Designing a minibinder against NADH dehydrogenase subunit C

The target is NADH dehydrogenase subunit C from the TACK group, possibly a single domain of it.

Target sequence: MRIEDLKIKIEDELKGIAEISVREPNVIDVKVSRDKIVEVAEKLKRMGFDHVKSVTAVDYPGERFEVVYVASSYEASLSYFLVSLRTSLPYDDPRMSSLLSVWPSVLYQEHEEHDLMGIEFEGNPRMGERLLLPESYEGIPPLRKEFKVRVEGIDA

Starting binder sequence: DKEKMKELFVKILALFMQGYNNPKGYAKPIKKLVDEAIELLEKDDDKESYLNQNLRIAIKFYNYYYLGEDYDEDDYPYLQFYGEMFQ

Structure prediction before any mutation:
């Protein structure tokens, strides 16, 4: 299957609720609002994207956060492709439904983004504890761009 | 120990953010932290922890992005999307 054929299949399944684009050679970007992301994730799983390789987030200061789930497939016909499922969260309300109900493997990956970026994943039971941060840590989430570490001798 | 590894991890990630558009200027300061992380990982008995795994991924990203080293094609999706966090 060519990536253009996969894009058409995904577009047909997600008609009107997501923005689909191709990132050559093997990535489909799927952008969806946070109130539709569980539905879109369920549809992608039924199409064969049965596990998540990573969950990451991007800080756009004062504007939004973008959360990214990179989904892949154990099915031979789909194993070459990745789906980059993306949603934007308001900067002053960085929360979304957990995708744990769709992909159990995201349990700790969502916890990592909660620690590092300060995003709330509603329905993930790990949100009350720290995974990657020191127990004494009192700073803002350290992947936010306003978090600064002093580096001696560097002028940009 | 785990608290030192977490402190180091946080500092490395913050420097990846600050140095993303100046990798040559940040390569040497970040290397000091990466070398310390490698030493701690060699002594760490909890090889399967999420902290251990996250530090190992950060070291791979450092080698790829700040040193310009070749990468395993199986790692490419992780390195590509990992790097987006720092843009």
């Amino acid at each position: 299957m060519r990536i253009e054929d996969l894009k058409i299949k995904i577009e047909d399944e997600l008609k009107g609720i997501a923005e689909i684009s191709v990132r050559e050679p093997n990535v489909i970007d799927v952008k969806v609002s946070r109130d539709k992301i569980v539905e879109v994730a369920e549809k992608l799983k039924r199409m064969g994207f049965d596990h998540v390789k990573s969950v990451t987030a991007v800080d756009y200061p004062g504007e939004r956060f973008e959360v990214v789930y990179v989904a892949s497939s154990y099915e031979a016909s789909l194993s070459y492709f990745l789906v980059s499922l993306r949603t934007s969260l308001p900067y002053d309300d960085p929360r979304m439904s957990s995708l744990l109900s769709v992909w159990p493997s995201v349990l700790y990956q969502e916890h990592e983004e909660h620690d590092l970026m300060g995003i709330e994943f509603e329905g993930n039971p790990r949100m009350g504890e720290r995974l990657l941060l020191p127990e004494s840590y009192e700073g803002i989430p350290p992947l936010r761009k306003e978090f600064k570490v002093r580096v001696e001798g560097i002028d940009a | 120990d785990k608290e030192k590894m977490k402190e180091l991890f946080v500092k490395i990630l913050a420097l990846f953010m600050q140095g993303y558009n100046n990798p040559k200027g940040y390569a040497k300061p970040i290397k000091k932290l990466v070398d310390e992380a490698i030493e701690l990982l060699e002594k760490d008995d909890d090889k399967e922890s999420y902290l251990n795994q996250n530090l190992r991924i950060a070291i791979k990203f450092y080698n790829y992005y700040y040193l310009g080293e070749d990468y395993d094609e199986d790692d490419y999706p992780y390195l590509q999307f990992y790097g987006e966090m720092f843009q």

All structures and effects here come from comparing computed models of the complex, and none is measured.

The first mutant, E7D/F9M/L51K, is predicted to bind far worse than the starting binder, which stays as the template, the best design so far. In the template, F9 on helix 1 lies against target L116 and L132, and L51 on helix 3 also meets target L132. Methionine at 9 keeps no lasting contact, lysine at 51 only grazes the target, and the shorter D7 nearly loses target P134. Poorer burial of the target leucines is a likely cause, though the changes cannot be separated.

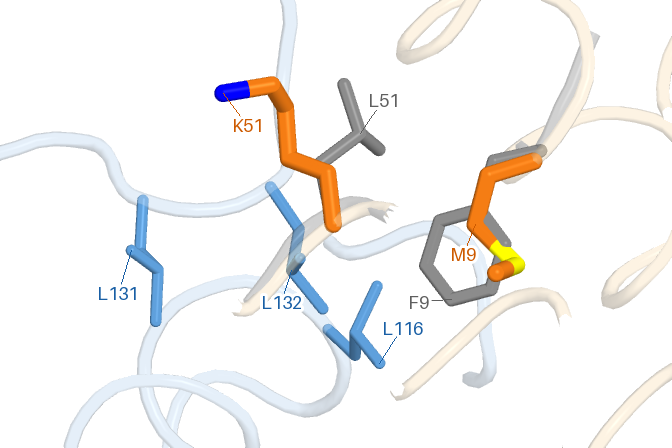
F9M and L51K near target L116, L131 and L132, with old side chains in gray, new ones in orange and target residues in blue. These views use one predicted model apiece and draw its polar contacts as dashes; the text counts only contacts that most of the models share.

E3A/Q18E/F86W also gives far worse predicted binding and is set aside. On helix 1 of the template, E3 hydrogen-bonds to the backbone of target E135 and Q18 to that of target V149, while F86 on helix 4 rests on target L143. The mutant cannot be placed reliably on the target, so its contacts are unknown. Glutamate lacks glutamine's amide hydrogen-bond donor, which may account for part of the loss.

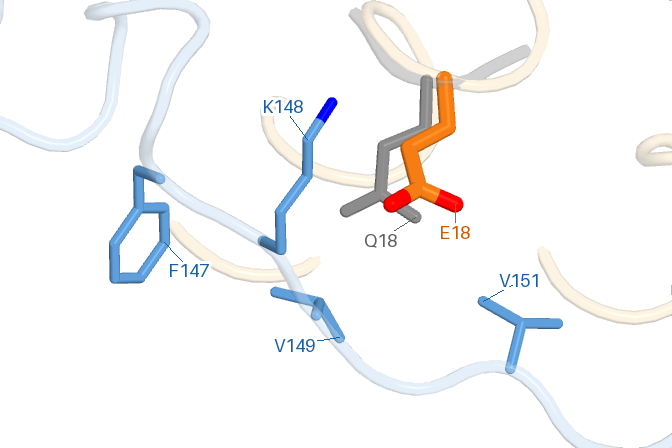
Q18E, superimposed on the template's pose, beside target F147, K148, V149 and V151.

With V10F/L13E/L51Y, the binder is predicted to bind far worse, and the template stands. Again no trustworthy pose emerges. The original residues all meet nonpolar partners: V10 touches target P142 and F147, L13 target L116 and L143, and L51 target L132. A carboxylate among leucines would be costly to bury, and the aromatic rings may not fit where smaller side chains sit.

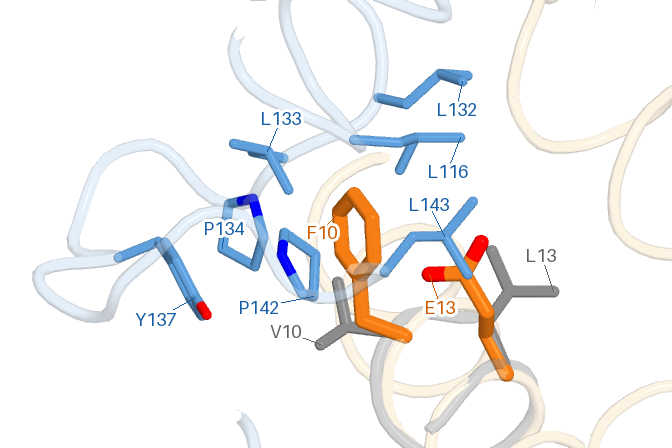
V10F and L13E, overlaid on the template's pose, with target residues including L116, L132, P142 and L143.

The single change M85Y is predicted to bind worse and is not kept. M85 on helix 4 sits against target T56 and L143. Tyrosine retains both, reaches target A57, and hydrogen-bonds to target E113 and the backbone of target V55. These added contacts do not explain the result, and they show that a busier interface need not be a better one.

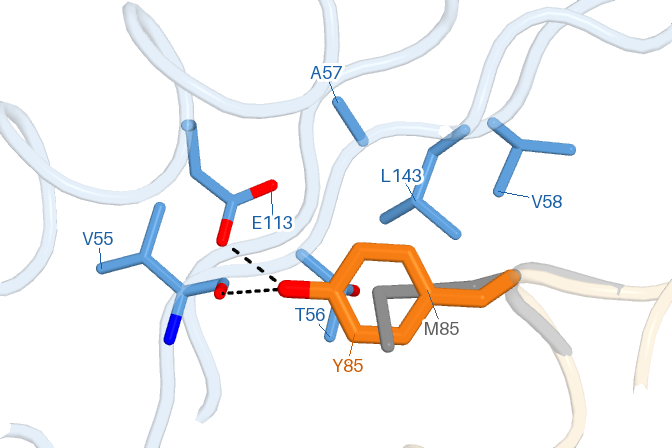
M85Y among target V55, T56, A57, V58, E113 and L143.

Next comes M17R/P77N/Y78D, which is predicted to bind better. On helix 1, M17 touches target L143 and K145, whereas arginine runs along target R144 and K145 and hydrogen-bonds to the backbone of target F147. On helix 4, Y78 merely leans on target K53, but aspartate forms a salt bridge with it. N77 touches target L82 just as proline does. The new polar pairings plausibly outweigh the packing lost between A14 and target V149 and between N54 and target L132, although no single change can take the credit. This mutant becomes the template.

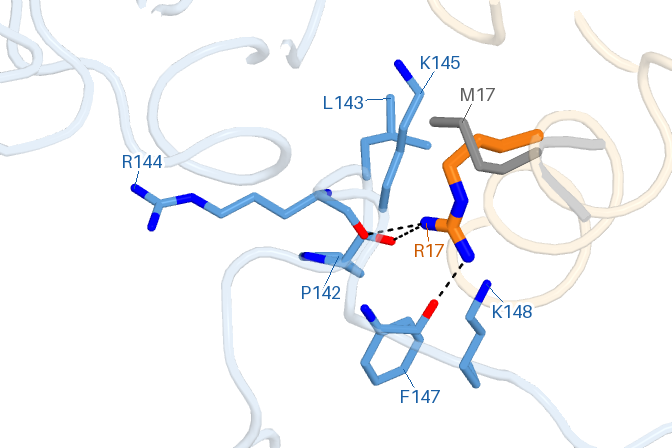
M17R beside target P142, L143, R144, K145, F147 and K148.

Against that template, L13M/L51H/E84T is predicted to bind far worse and is dropped. E84 on helix 4 forms salt bridges with target R23 and R86, which the short, neutral threonine trades for contact with target T56. H51 loses target L132 and only brushes target L131, while M13 still meets target L143. Packing is also lost elsewhere, including that of F9 on target L116. The missing charge pairing and the loss of L51 are both reasonable suspects.

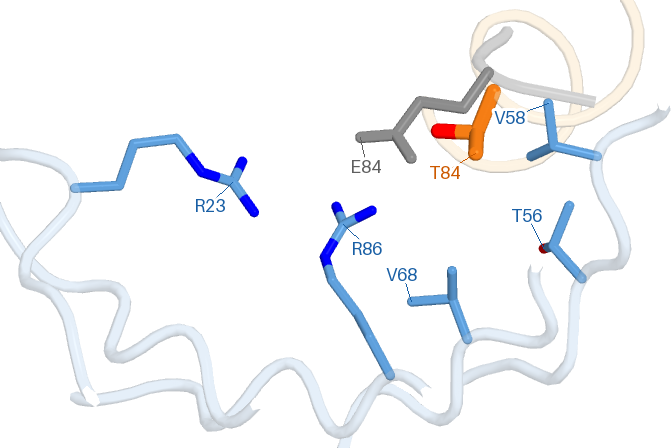
E84T with target R23, T56, V58, V68 and R86.

For A14L/N54H/D78W, predicted binding is worse, so the template is unchanged. L14 adds target P142 to alanine's contact with target F147, and H54 on helix 3 hydrogen-bonds to target E112, which asparagine scarcely reaches in this template. Tryptophan at 78, however, gives up the salt bridge to target K53 and finds no stable partner. Binder F9, L15 and L51 also lose nonpolar contacts, and together these losses seem to exceed the gains.

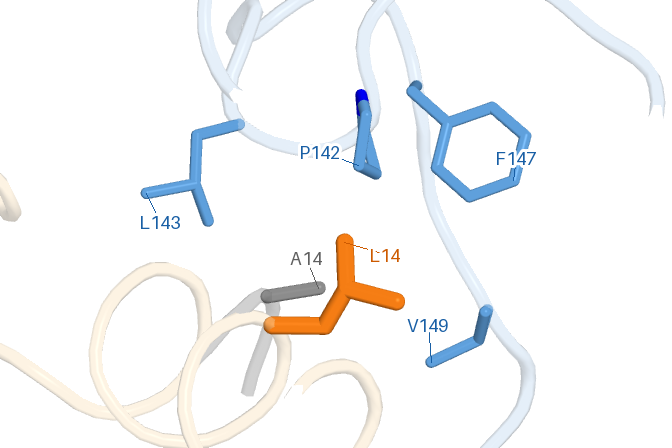
A14L next to target P142, L143, F147 and V149.

The mutant K6L/F81L/M85I is predicted to bind far worse and is discarded. The ring of F81 on helix 4 lies on the target's strands at V27, V70 and S84, whereas leucine meets target T56 and V68. Position 85 moves from target L143 to T56, and L6 on helix 1 keeps target L132 and L133 but loses P134. The whole binder shifts, and E3 loses its hydrogen bond to target E135. Reshaping helix 4's side chains may have unseated it, but this mutant alone cannot show that.

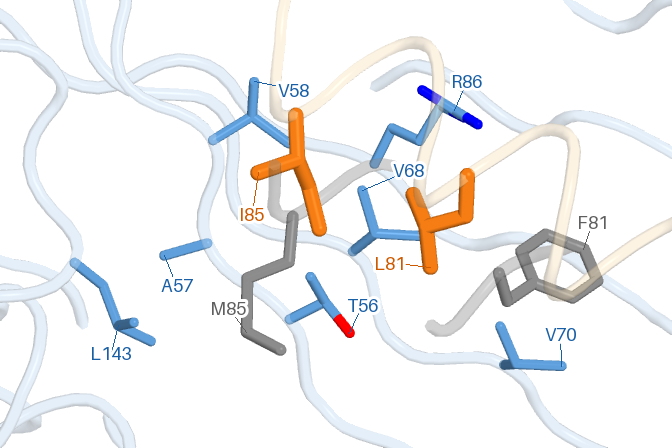
F81L and M85I with target residues including T56, V68, V70 and L143.

P29V leaves predicted binding about the same, and the template keeps its proline. Either residue at this helix 2 position touches target V151. Both are small and nonpolar, which appears to be enough for this contact.

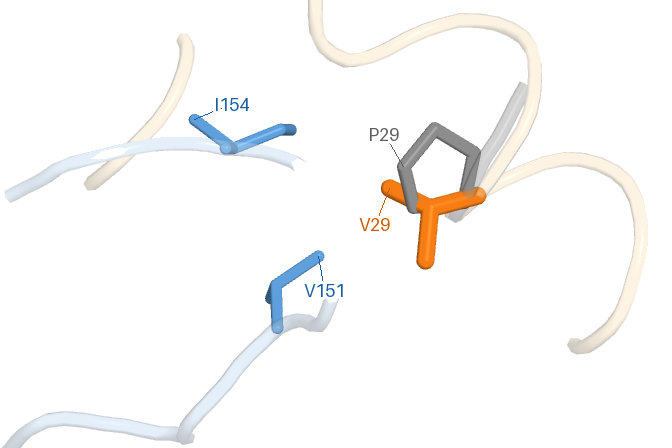
P29V near target V151 and I154.

A14V, made alone, is predicted to bind better. Alanine on helix 1 reaches only target F147, while valine also contacts target P142 and V149. Its extra methyl groups probably fill a nonpolar space against this target loop, more than offsetting the lost packing of R17 on target R144. The earlier leucine does not gain target V149, so shape may matter as well as size, though other changes cloud that comparison. V14 joins the template.

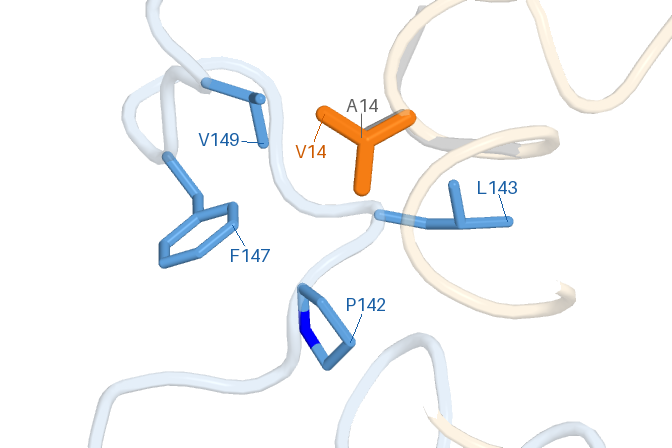
A14V next to target P142, L143, F147 and V149.

With K6L by itself, the binder is predicted to bind about as well as the template, which retains lysine. Both side chains lie against target L132, L133 and P134, suggesting that lysine works here through its hydrocarbon stem more than its charge. New hydrogen bonds from E3 to target S136 bring no evident benefit. The result also points away from K6L as the main problem in K6L/F81L/M85I.

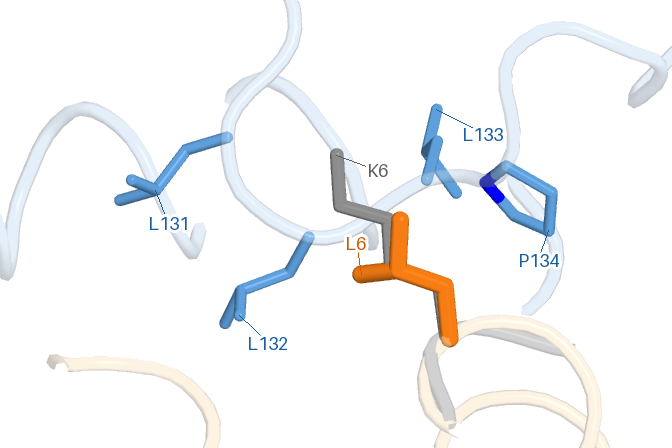
K6L alongside target L131, L132, L133 and P134.

F81L on its own is predicted to bind worse, so phenylalanine stays. The ring spans target V27, V70 and S84, and leucine holds on to V70 alone. Because the change is isolated, the loss can be assigned to this position. A broad, flat side chain probably covers the strand surface better than a smaller, branched one.

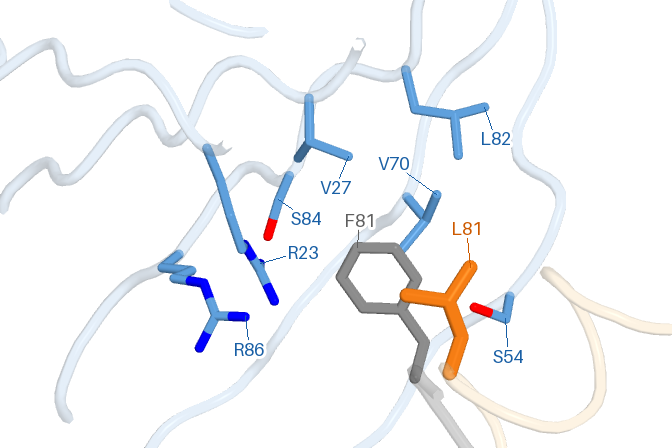
F81L with target residues including V27, V70, L82 and S84.

Predicted binding for Q18E/L51G/F81M is far worse, and none of its changes is carried forward. E18 gains a salt bridge with target K148 but gives up glutamine's packing and backbone hydrogen bond at target V149. Glycine at 51 has no side chain to offer target L132, and neighboring Y50 loses that leucine too, along with its hydrogen bond to target E112. M81 leaves the ring's site for target S54. The new salt bridge apparently cannot make up for losses across the interface.

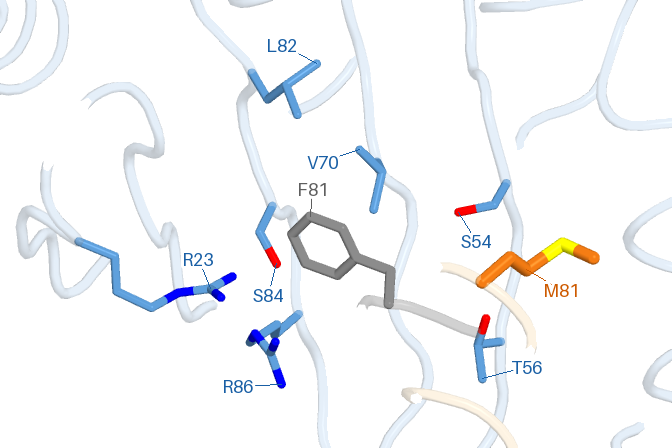
F81M with target residues including S54, T56, V70 and S84.

L13Q/L15Q/N77H is likewise predicted to bind far worse, leaving the template as it is. On helix 1, Q13 still meets target L143, now with a polar side chain, and Q15 loses leucine's contact with target V149. Nearby, Q18 no longer hydrogen-bonds to the target backbone. H77 keeps target L82 and adds a hydrogen bond to target N26, so the likelier cause is the more polar face of helix 1.

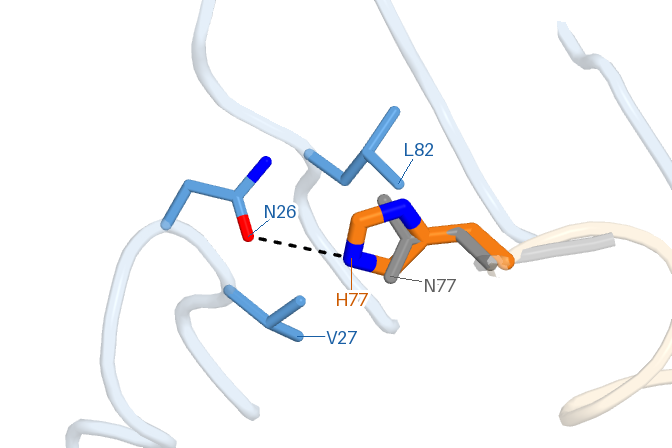
N77H beside target N26, V27 and L82.

The mutant K11L/N54E/M85R is predicted to bind better and becomes the template. K11 on helix 1 has no consistent partner, whereas leucine rests on target V149. R85 keeps methionine's contact with target T56, gives up target L143, and forms salt bridges with target E112 and E113, supplying a positive charge that tyrosine and isoleucine lack. E54 brings a negative charge close to target E112, which would ordinarily be unfavorable. The gain plausibly comes from R85, L11 or both, but none of these changes is tested alone.

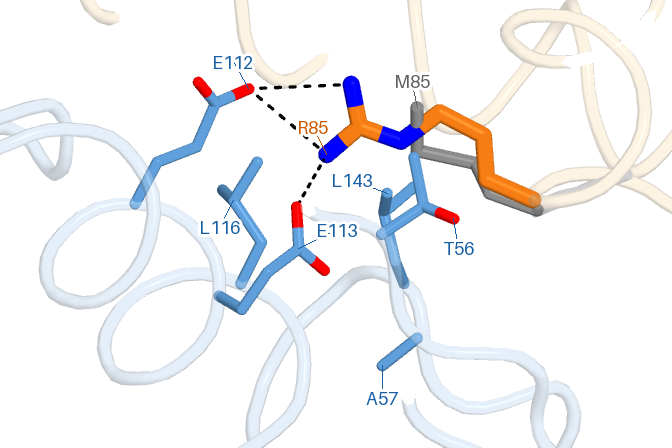
M85R among target T56, A57, E112, E113, L116 and L143.

This last template is the best design overall and is predicted to bind far better than the starting binder, with a confidently modelled interface. It carries K11L/A14V/M17R/N54E/P77N/Y78D/M85R.

Final binder sequence: DKEKMKELFVLILVLFRQGYNNPKGYAKPIKKLVDEAIELLEKDDDKESYLNQELRIAIKFYNYYYLGEDYDEDDYNDLQFYGERFQ

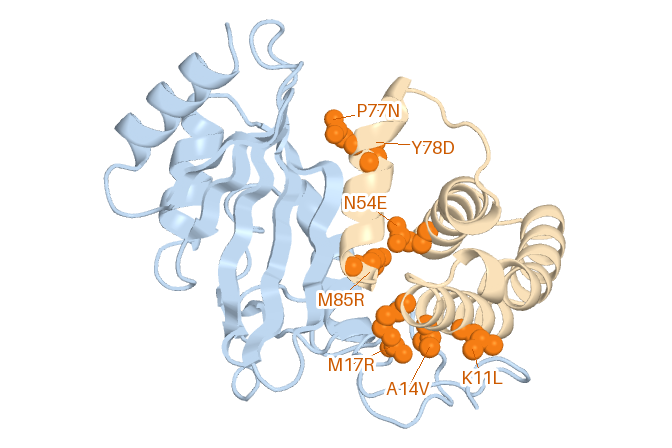
The whole final complex, with the target in pale blue, the binder in pale orange and side chains that differ from the start as orange spheres.

The predictions favor a binder that lays a nonpolar helix 1 along the target's loops, with F9, V10, L11, L13, V14 and L15 covering target L132, P142, L143, F147 and V149. Valine in place of alanine at 14 has the most direct support. On helix 3, Y50 and L51 also cover target L132, and on helix 4 the preferred residue at 81 is phenylalanine, spread over target V27, V70 and S84.

Around this packing, the favored polar residues match their partners: R17 and Q18 hydrogen-bond to the target's loop backbone, acidic D78 faces target K53, acidic E84 faces target R23 and R86, and basic R85 faces target E112 and E113. Support for these comes from combined changes, so their individual worth is less certain. Binder position 6 tolerates leucine and position 29 valine.

The predictions argue directly against leucine at 81 and tyrosine at 85. Every mutant that replaces L13, Q18 or L51 is also predicted to bind far worse, though always with other changes present. In general, they disfavor putting polar groups on the nonpolar face of helix 1, removing matched charges, and trading established packing for an extra hydrogen bond or salt bridge.